# Nanobody design against a GNAT family acetyltransferase

The target was a GNAT family acetyltransferase from Actinomycetes.

Target sequence: MTSRAVGTTLVRMRIRPAEDKDIPAITALHNWAIRETVALFHDDPVDEADRRQWLDDRRRRGFPVLVADDGEFCGWASYGPFRPSPGYRHTVENSVYVHPDAHGKGVGSKLMTALIDAARADDSVHAVIATIEGDNIGSLRLHEKLGFREVGRLPEVGRKFDRWLDLAYLELIVD

Starting nanobody, numbered sequentially along the chain: DVQLQASGGGSVQAGGSLRLSCVASQNILDFFILGWYRQVPGSQRERVALIKFEVISYAGSVEGRFTISRDNAKNSIYLQMNNLKPEDSAVYYCRAVNSGSYWGQGTQVTVSS

Predicted complex (target, then binder):
């Protein structure tokens, strides 16, 4: 990890495992995404205890939660279970969220690159699924550059902000 | 830059034991995968054991004989290898994964029959 001095602008973004100190920022970004984006619909805001339990569960099950940090919290990414049935145990679904004040700095790319590197090293993972709203061109392009391929699209399955939303399924085979 | 220093290899007769150590130049809590791999000449490097937070996994060929562990205070991971067999002979590499993947220099294990 590279340190940053006050008044010197040599800043390095570090991707690291989430720590308990990150819970306030993770919670705030999760609730921002509920309120301001099409990533989650009709979900009530959650509290820090909810996200602490979520982080603890991910750690206990051996799934990463990564934070991008340039001296301030920039975003997070994780993968976890795709579906509960035991036959899906080698398929995970990723999530990536970038703090709005950190947009335009390549944070999403750095988080997802690190997350996919983890998936490739993870002996329990065969496939990674990304579920992306159909008009999120930035996320679609990011995942495509990382080797994901769109394998299906469900038109008009979501409703938010008084419009119908498509859901794209993208898949990466990592082993 | 992250440096991993592996040690503890050597020669041992079949049935013997060795303990490998790997010391990281930074806090191992900064990594989400820590592990040991091995390679014989002419083959691909193969996974031996991984730690993913609270989850440990082993290759089937070593399960029950090898134990991976960590000491966070010493920034170290270990591989205890018991009941060694000639087919365990290889160069053993430690690995740490975060935003990059880092490898130790390797330590030779030679098991004679």
């Amino acid at each position: 990890m590279t340190s940053r001095a006050v008044g010197t602008t040599l800043v390095r973004m570090r991707i690291r495992p989430a720590e308990d100190k990150d819970i306030p920022a993770i919670t705030a970004l999760h609730n921002w995404a509920i309120r301001e984006t099409v990533a989650l619909f009709h979900d009530d805001p959650v509290d820090e205890a909810d996200r602490r339990q979520w982080l603890d569960d991910r750690r206990r099950r051996g799934f990463p939660v990564l934070v991008a940090d340039d001296g301030e919290f920039c975003g997070w990414a994780s993968y976890g279970p795709f579906r509960p049935s035991p036959g899906y145990r080698h398929t995970v679904e990723n999530s990536v969220y970038v703090h709005p004040d950190a947009h335009g700095k390549g944070v999403g790319s750095k988080l997802m690159t690190a997350l996919i590197d983890a998936a490739r090293a993870d002996d329990s993972v065969h496939a990674v699924i990304a579920t992306i709203e159909g008009d999120n061109i930035g996320s679609l392009r990011l995942h495509e550059k990382l080797g994901f391929r769109e394998v299906g699209r469900l038109p008009e399955v979501g409703r938010k902000f008084d419009r119908w939303l498509d859901l794209a399924y993208l898949e990466l085979i990592v082993d | 830059d992250v440096q991993l220093q592996a040690s503890g290899g050597g020669s041992v007769q079949a049935g013997g034991s060795l303990r490998l150590s790997c010391v990281a130049s930074q806090n191992i809590l900064d990594f989400f995968i820590l592990g040991w791999y091995r390679q014989v000449p002419g083959s691909q490097r193969e996974r031996v054991a991984l730690i993913k937070f609270e989850v440990i996994s082993y290759a089937g060929s070593v399960e029950g004989r090898f134990t991976i562990s960590r000491d966070n205070a010493k920034n170290s991971i270990y591989l205890q290898m018991n009941n060694l067999k000639p087919e365990d002979s290889a160069v053993y590499y430690c690995r740490a994964v975060n935003s990059g993947s880092y490898w130790g220099q390797g330590t030779q294990v030679t098991v004679s029959s």

All structures and outcomes here were computed, not measured, and real binding may differ.

## Contacts from the three CDRs

Round 1 made Asp30→Gly + Phe32→Met in the binder's CDR1. Asp30 had formed a salt bridge with target Arg14, and Phe32 had rested against target Pro17, Leu66 and Ala118. It would seem that the pair left predicted affinity far lower. The variant could not be placed reliably on the target. Losing the charge pair, the ring or both may have been responsible.

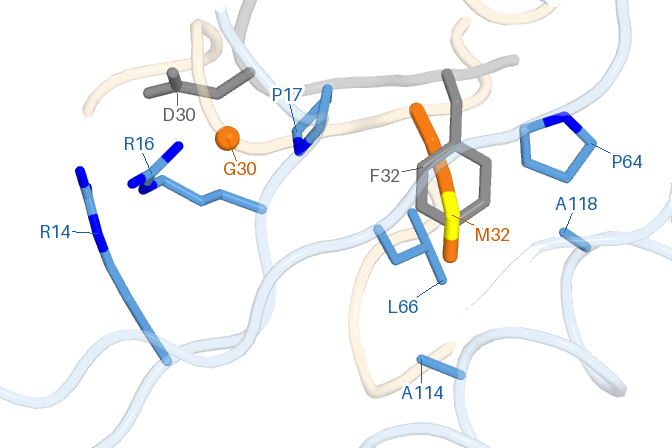
Asp30→Gly + Phe32→Met near target Arg14, Pro17 and Leu66, with old side chains in gray, new ones in orange and target residues in blue. Each close-up shows one of several predicted models, with close polar atoms joined by dashes; only those that persist from model to model count as bonds in the text.

Round 2 made Val97→Pro + Ser99→Tyr in CDR3. Val97 had grazed target Asp117, Ala118 and Ala121, while Ser99 lay against target Ile15. With these changes, the binder was predicted to bind much more loosely. No dependable binding position emerged. Proline may have distorted the loop, or the rigid tyrosine ring may have fitted poorly.

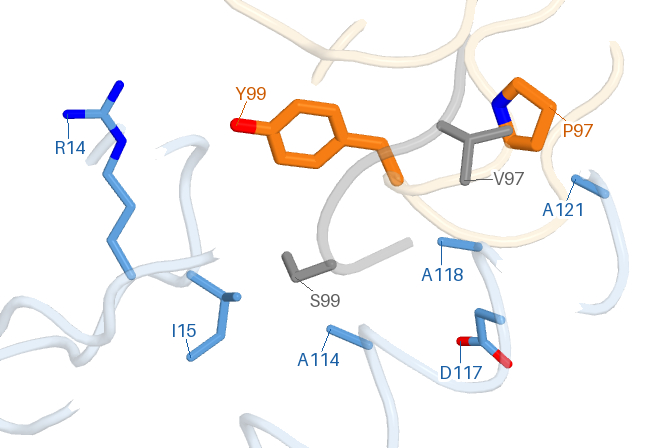
Val97→Pro + Ser99→Tyr, laid onto the earlier design's pose, near target Ile15, Asp117 and Ala121.

Round 3 made Glu54→Gln + Ser57→Leu in CDR2. Glu54 had touched target Arg60, and Ser57 had hydrogen-bonded to target Asp123. Built from the starting design, this variant was by far the weaker predicted binder. Its placement was uncertain. A greasy leucine beside a carboxylate may have been unfavorable, though this round could not separate the substitutions.

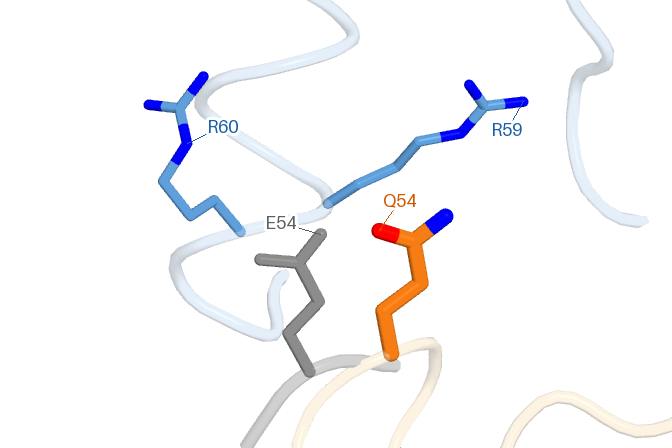
Glu54→Gln beside target Arg59 and Arg60.

## Around target Asp122 and Asp123

Round 4 made Phe31→Asn in CDR1 + Leu50→Tyr in CDR2. Phe31 had only brushed target Pro17, and Leu50 had leaned on target Asp123. The pair weakened predicted binding. Asn31 still brushed Pro17, and Tyr50 hydrogen-bonded to the backbone of Asp123. Binder Lys52 and Val97 gained contacts with target Ser124 and Ala121, respectively. However, binder Lys52 and Ser57 lost their bonds to Asp123, and binder Ile33 left target Ala118. The new contacts apparently did not repay those losses.

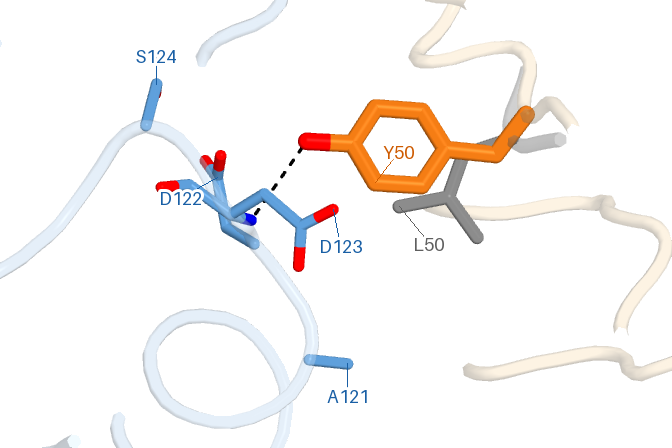
Leu50→Tyr beside target Asp122, Asp123 and Ser124.

Round 5 made Ile33→Val in CDR1 + Lys52→Tyr in CDR2. Ile33 had covered target Ala118, Ala121 and Asp122. Lys52 had lain against target Gly62 and formed salt bridges with target Asp122 and Asp123. The pair probably left the binder holding on far less tightly in the model. There was no trustworthy complex to inspect, but tyrosine cannot replace lysine's charge, and valine offers less surface than isoleucine.

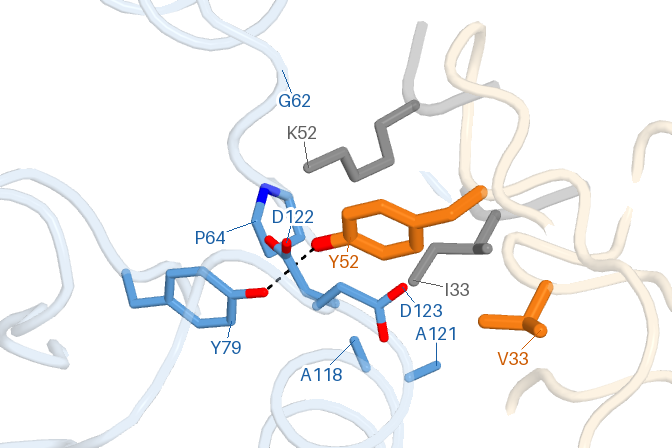
Ile33→Val + Lys52→Tyr near target Ala118, Ala121, Asp122 and Asp123.

## CDR3 and CDR2

Round 6 made Ser99→Met in CDR3, where the serine had touched only target Ile15. Following this substitution, the complex showed greatly improved predicted binding, and the variant became the best design so far. Met99 kept Ile15 and also reached Lys110 and Ala114 on a target helix. Binder Asn98 gained a hydrogen bond to the backbone of Ile15, and the backbone of binder Gly100 gained one to target Asp117. The flexible, nonpolar side chain likely filled space between strand and helix, settling the loop so that its neighbors could bond.

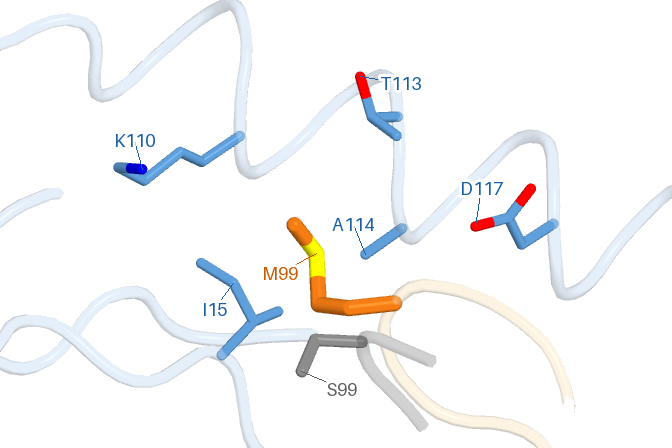
Ser99→Met among target Ile15, Lys110, Ala114 and Asp117.

Round 7 made Lys52→Tyr alone in the Met99 design, replacing the lysine that touched target Gly62 and paired with target Asp122 and Asp123. This appeared to leave predicted affinity much lower. The model found no convincing arrangement, probably because a bulky neutral ring had replaced a positive charge facing an acidic loop. This substitution could therefore have accounted for round 5 without any contribution from Val33.

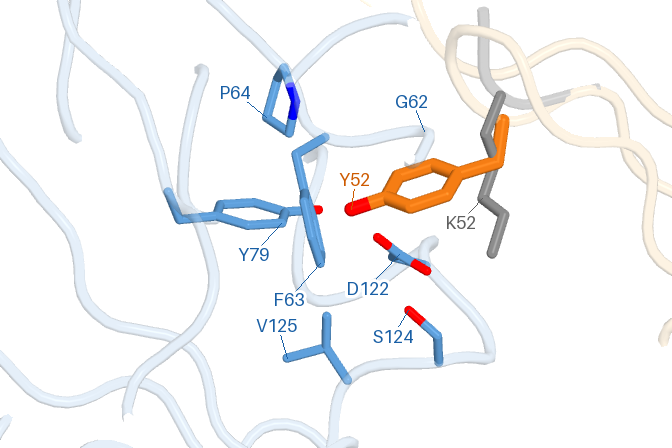
Lys52→Tyr, laid onto the earlier design's pose, near target Gly62, Asp122 and Ser124.

Round 8 made Val55→Leu in CDR2 + Met99→Ser in CDR3. Val55 had sat against target Arg61 and Gly62, and Met99 against target Ile15, Lys110 and Ala114. With both in place, the binder was expected to bind more loosely. Leu55 kept valine's partners, and binder Glu54 gained a backbone hydrogen bond with target Arg59. Ser99 barely reached the target, the bonds from binder Asn98 and Gly100 disappeared, and binder Phe32 left target Ala118. Undoing round 6 was the likely cause.

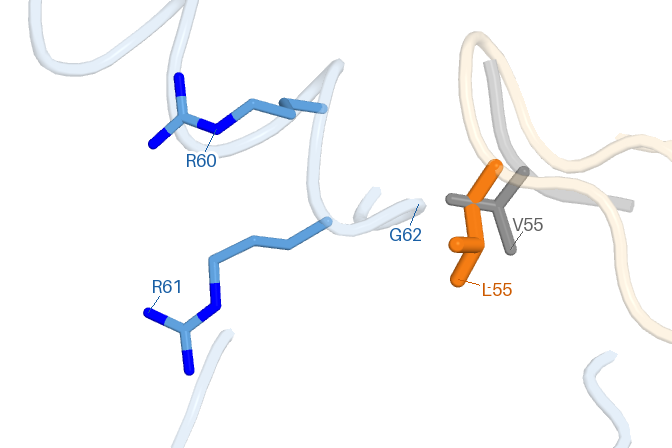
Val55→Leu beside target Arg60, Arg61 and Gly62.

Round 9 made Val55→Lys + Ser57→Asp in CDR2, replacing the valine against target Arg61 and Gly62 and the serine bonded to target Asp123. Built from the Met99 design, the variant was the stronger predicted binder and became the best design so far. Lys55 kept valine's partners, while Asp57 sat near the like charge of target Asp122. Binder Phe53 gained packing on target Arg59 and Gly62, and binder Glu54 made a backbone hydrogen bond with Arg59. Binder Leu50 lost its packing on Asp123, and binder Lys52 its salt bridge to it.

Neither new charge had an obvious complementary partner, so the direct contacts did not explain the gain. CDR2 may have seated better toward target Arg59, but neither substitution could be credited alone.

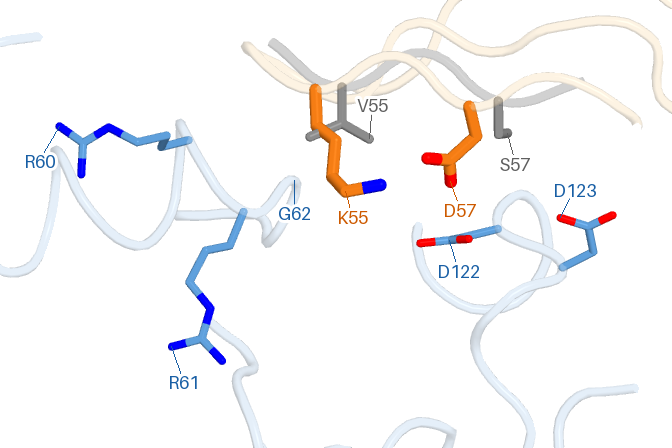
Val55→Lys + Ser57→Asp near target Arg61, Gly62, Asp122 and Asp123.

Round 10 made Lys52→Thr. The lysine now touched target Gly62 and kept its salt bridge with target Asp122. The substitution sharply weakened predicted binding. As with tyrosine, the binder's position became uncertain. Since a small neutral residue fared as poorly as a large one, the site probably needed lysine's charge and reach.

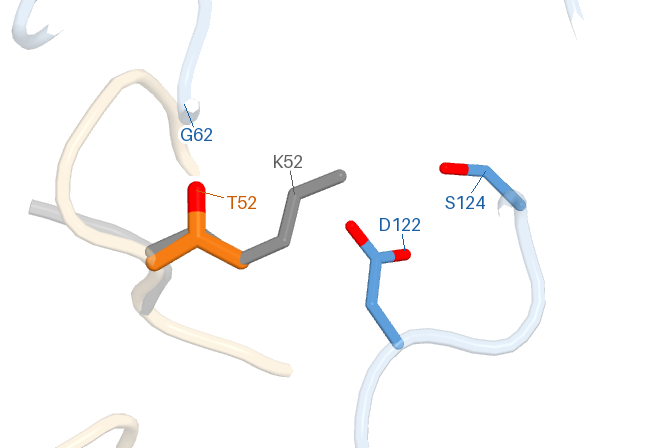
Lys52→Thr, laid onto the earlier design's pose, near target Gly62, Asp122 and Ser124.

Round 11 made Leu29→Ile in CDR1 + Leu50→Pro in CDR2. Leu29 had skimmed target Pro17, and Leu50 had skimmed target Ala121, Asp122 and Asp123. In the model, the pair most likely left the binder attached far less tightly. No reliable complex formed. Such light contacts hardly explained the drop, but proline, which lacks a backbone NH, may have disrupted the strand leading to binder Lys52 and Phe53.

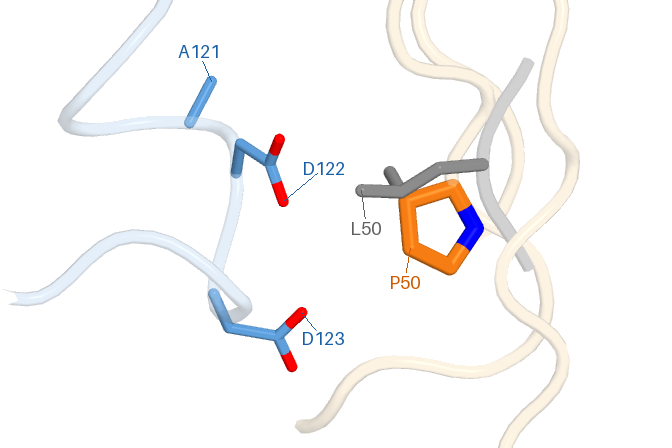
Leu50→Pro, laid onto the earlier design's pose, near target Ala121, Asp122 and Asp123.

## CDR1 against target Pro17 and Leu66

Round 12 made Phe32→Trp. In the best design so far, Phe32 nestled among target Ile15, Arg16, Pro17, Leu66 and Ala114. After the substitution, the complex showed severely impaired predicted binding. Trp32 kept all those partners except Ala114. Elsewhere, binder Phe53 left target Arg59, Val97 left target Asp117, and Asn98 lost its bond to target Ile15. The larger ring probably pushed the neighboring loops out of position.

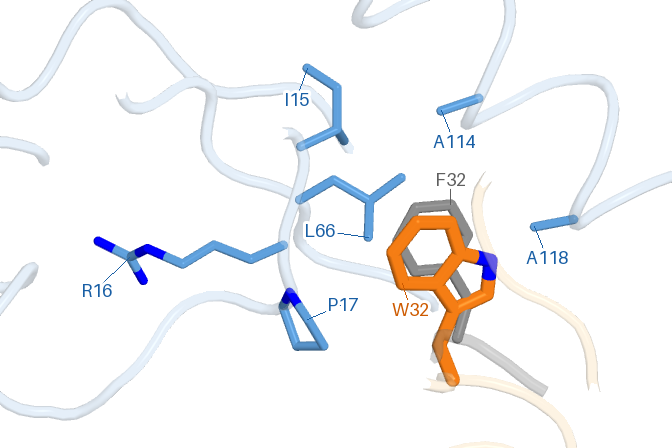
Phe32→Trp among target Ile15, Pro17, Leu66 and Ala114.

Round 13 made Phe32→Leu + Lys55→Arg, changing the same ring along with the CDR2 lysine against target Arg61 and Gly62. The pair seemed to leave predicted affinity lower. Arg55 kept lysine's contacts, whereas Leu32 held target Pro17, Leu66 and Ala114 but no longer reached Ile15 or Arg16. Underfilling that site was a plausible cause, although an effect of Arg55 could not be excluded.

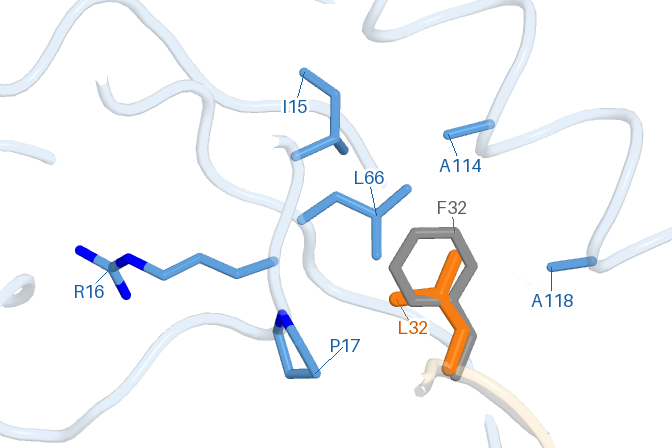
Phe32→Leu among target Ile15, Arg16, Pro17 and Leu66.

Round 14 made Asp30→Glu + Phe32→Trp. Asp30 had paired with target Arg14, beside the Phe32 site around target Pro17 and Leu66. Carrying both, the binder was predicted to bind far more loosely. Glu30 only grazed Arg14, despite keeping the negative charge. Trp32 retained all of phenylalanine's partners, but binder Phe53 left target Gly62, and the Val97 and Asn98 contacts were lost as in round 12. Tryptophan again appeared to unsettle CDR3, so the separate cost of Glu30 remained unclear.

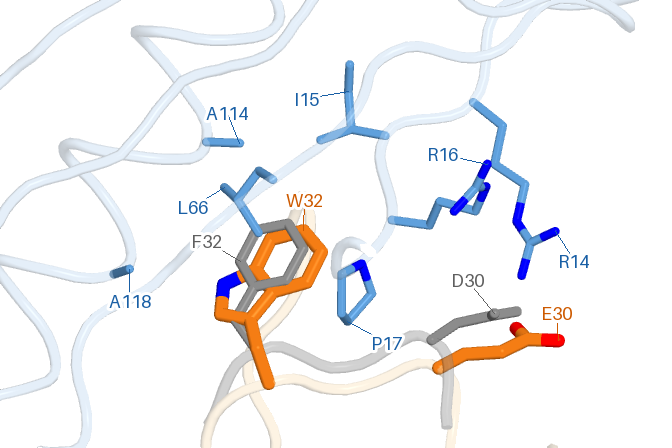
Asp30→Glu + Phe32→Trp near target Arg14, Pro17 and Leu66.

## CDR2 against target Arg59 to Pro64

Round 15 made Phe53→Asn. The binder's ring had lain among target Pro17, Arg59, Gly62, Phe63 and Pro64. Made from the round 9 design, this variant was much the weaker predicted binder. It had no well-defined position on the target, probably because a small polar amide could not cover this largely nonpolar patch.

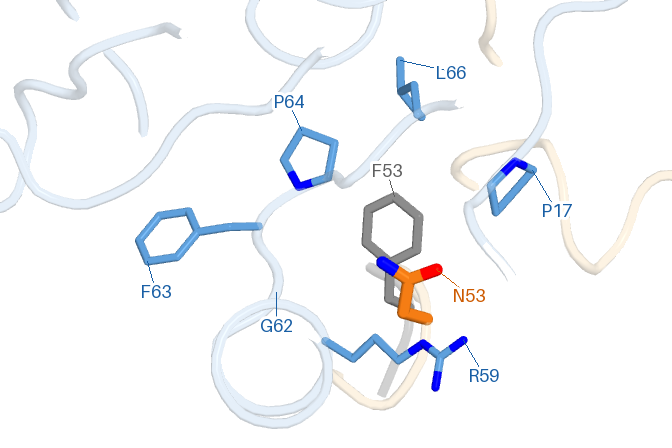
Phe53→Asn, laid onto the earlier design's pose, near target Pro17, Arg59 and Pro64.

Round 16 made Phe53→Gln, replacing the same ring between target Pro17 and the stretch from Arg59 to Pro64. The substitution greatly weakened predicted binding. Placement was again unreliable, suggesting that a longer amide was no substitute for nonpolar surface.

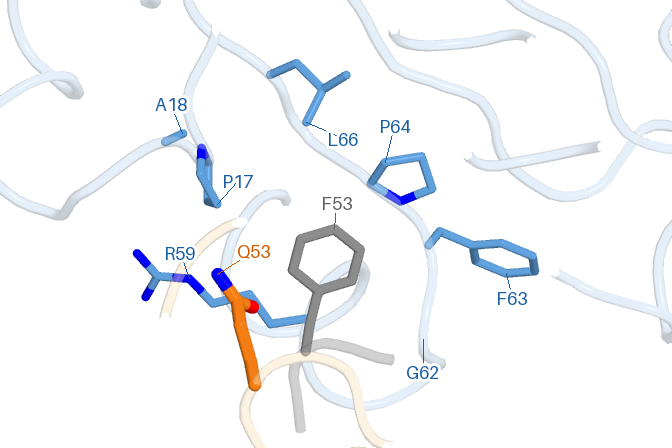
Phe53→Gln, laid onto the earlier design's pose, near target Pro17, Arg59 and Phe63.

Round 17 made Glu54→Gln. Glu54 had rested on target Arg59, with a hydrogen bond between their backbones. The change probably left predicted binding about as tight as before, and it was not carried forward. Gln54 kept both contacts, as might be expected when a bond does not depend on side-chain charge. This pointed toward Leu57 as the problem in round 3, although that round used an earlier design.

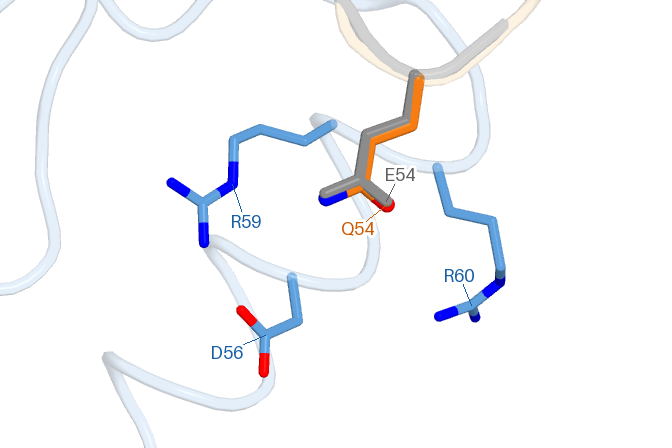
Glu54→Gln near target Asp56, Arg59 and Arg60.

Round 18 made Phe53→Ile at the site lined by target Pro17, Arg59, Gly62, Phe63 and Pro64. Following the substitution, the complex showed impaired predicted binding, though less so than with either amide. Ile53 kept only Arg59 and Pro64, while binder Lys52 gained a hydrogen bond to target Ser124. Nonpolar character apparently preserved the binding position, but covering the whole patch seemed to take a broad, flat ring.

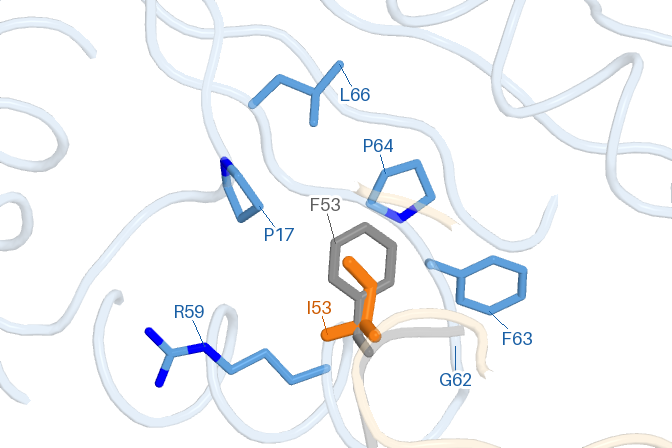
Phe53→Ile near target Pro17, Arg59, Phe63 and Pro64.

## The interface as a whole

The best design overall came from round 9 and carried Val55→Lys + Ser57→Asp + Ser99→Met. Its predicted binding was far better than that of the starting design, and its interface was modelled with confidence.

Final nanobody: DVQLQASGGGSVQAGGSLRLSCVASQNILDFFILGWYRQVPGSQRERVALIKFEKIDYAGSVEGRFTISRDNAKNSIYLQMNNLKPEDSAVYYCRAVNMGSYWGQGTQVTVSS

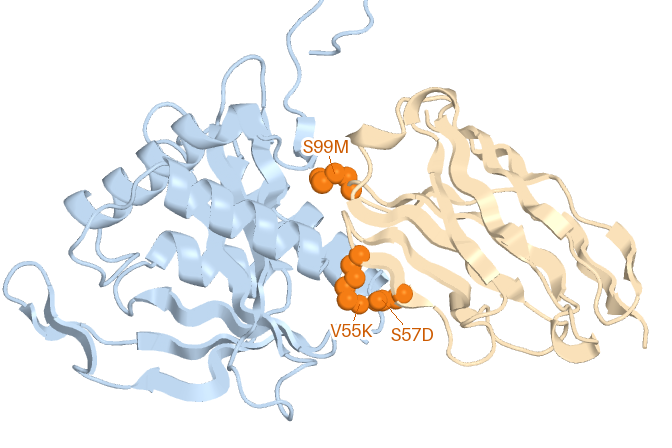
The whole final complex, with the target in pale blue, the binder in pale orange and the side chains that differ from the start as orange spheres.

The predictions favored phenylalanine at two binder positions: 32, against target Ile15 to Pro17, Leu66 and Ala114, and 53, between target Pro17 and the stretch from Arg59 to Pro64. They also favored a long, positive Lys52 facing target Asp122. The clearest gain came from a flexible, nonpolar Met99, which in the final design lay on target Ile15, Thr113 and Ala114, flanked by hydrogen bonds from binder Asn98 and Gly100.

Binder Asp30 paired with target Arg14 and framework Arg47 with target Asp123, though neither was tested alone. Binder position 54 accepted glutamate or glutamine, and Lys55 and Asp57 were supported only as a pair.

The predictions argued against tryptophan at binder position 32, neutral replacements at 52, and smaller or polar residues at 53. More tentatively, because each came with another substitution, they disfavored leucine at 32 or 57 and proline at 50 or 97.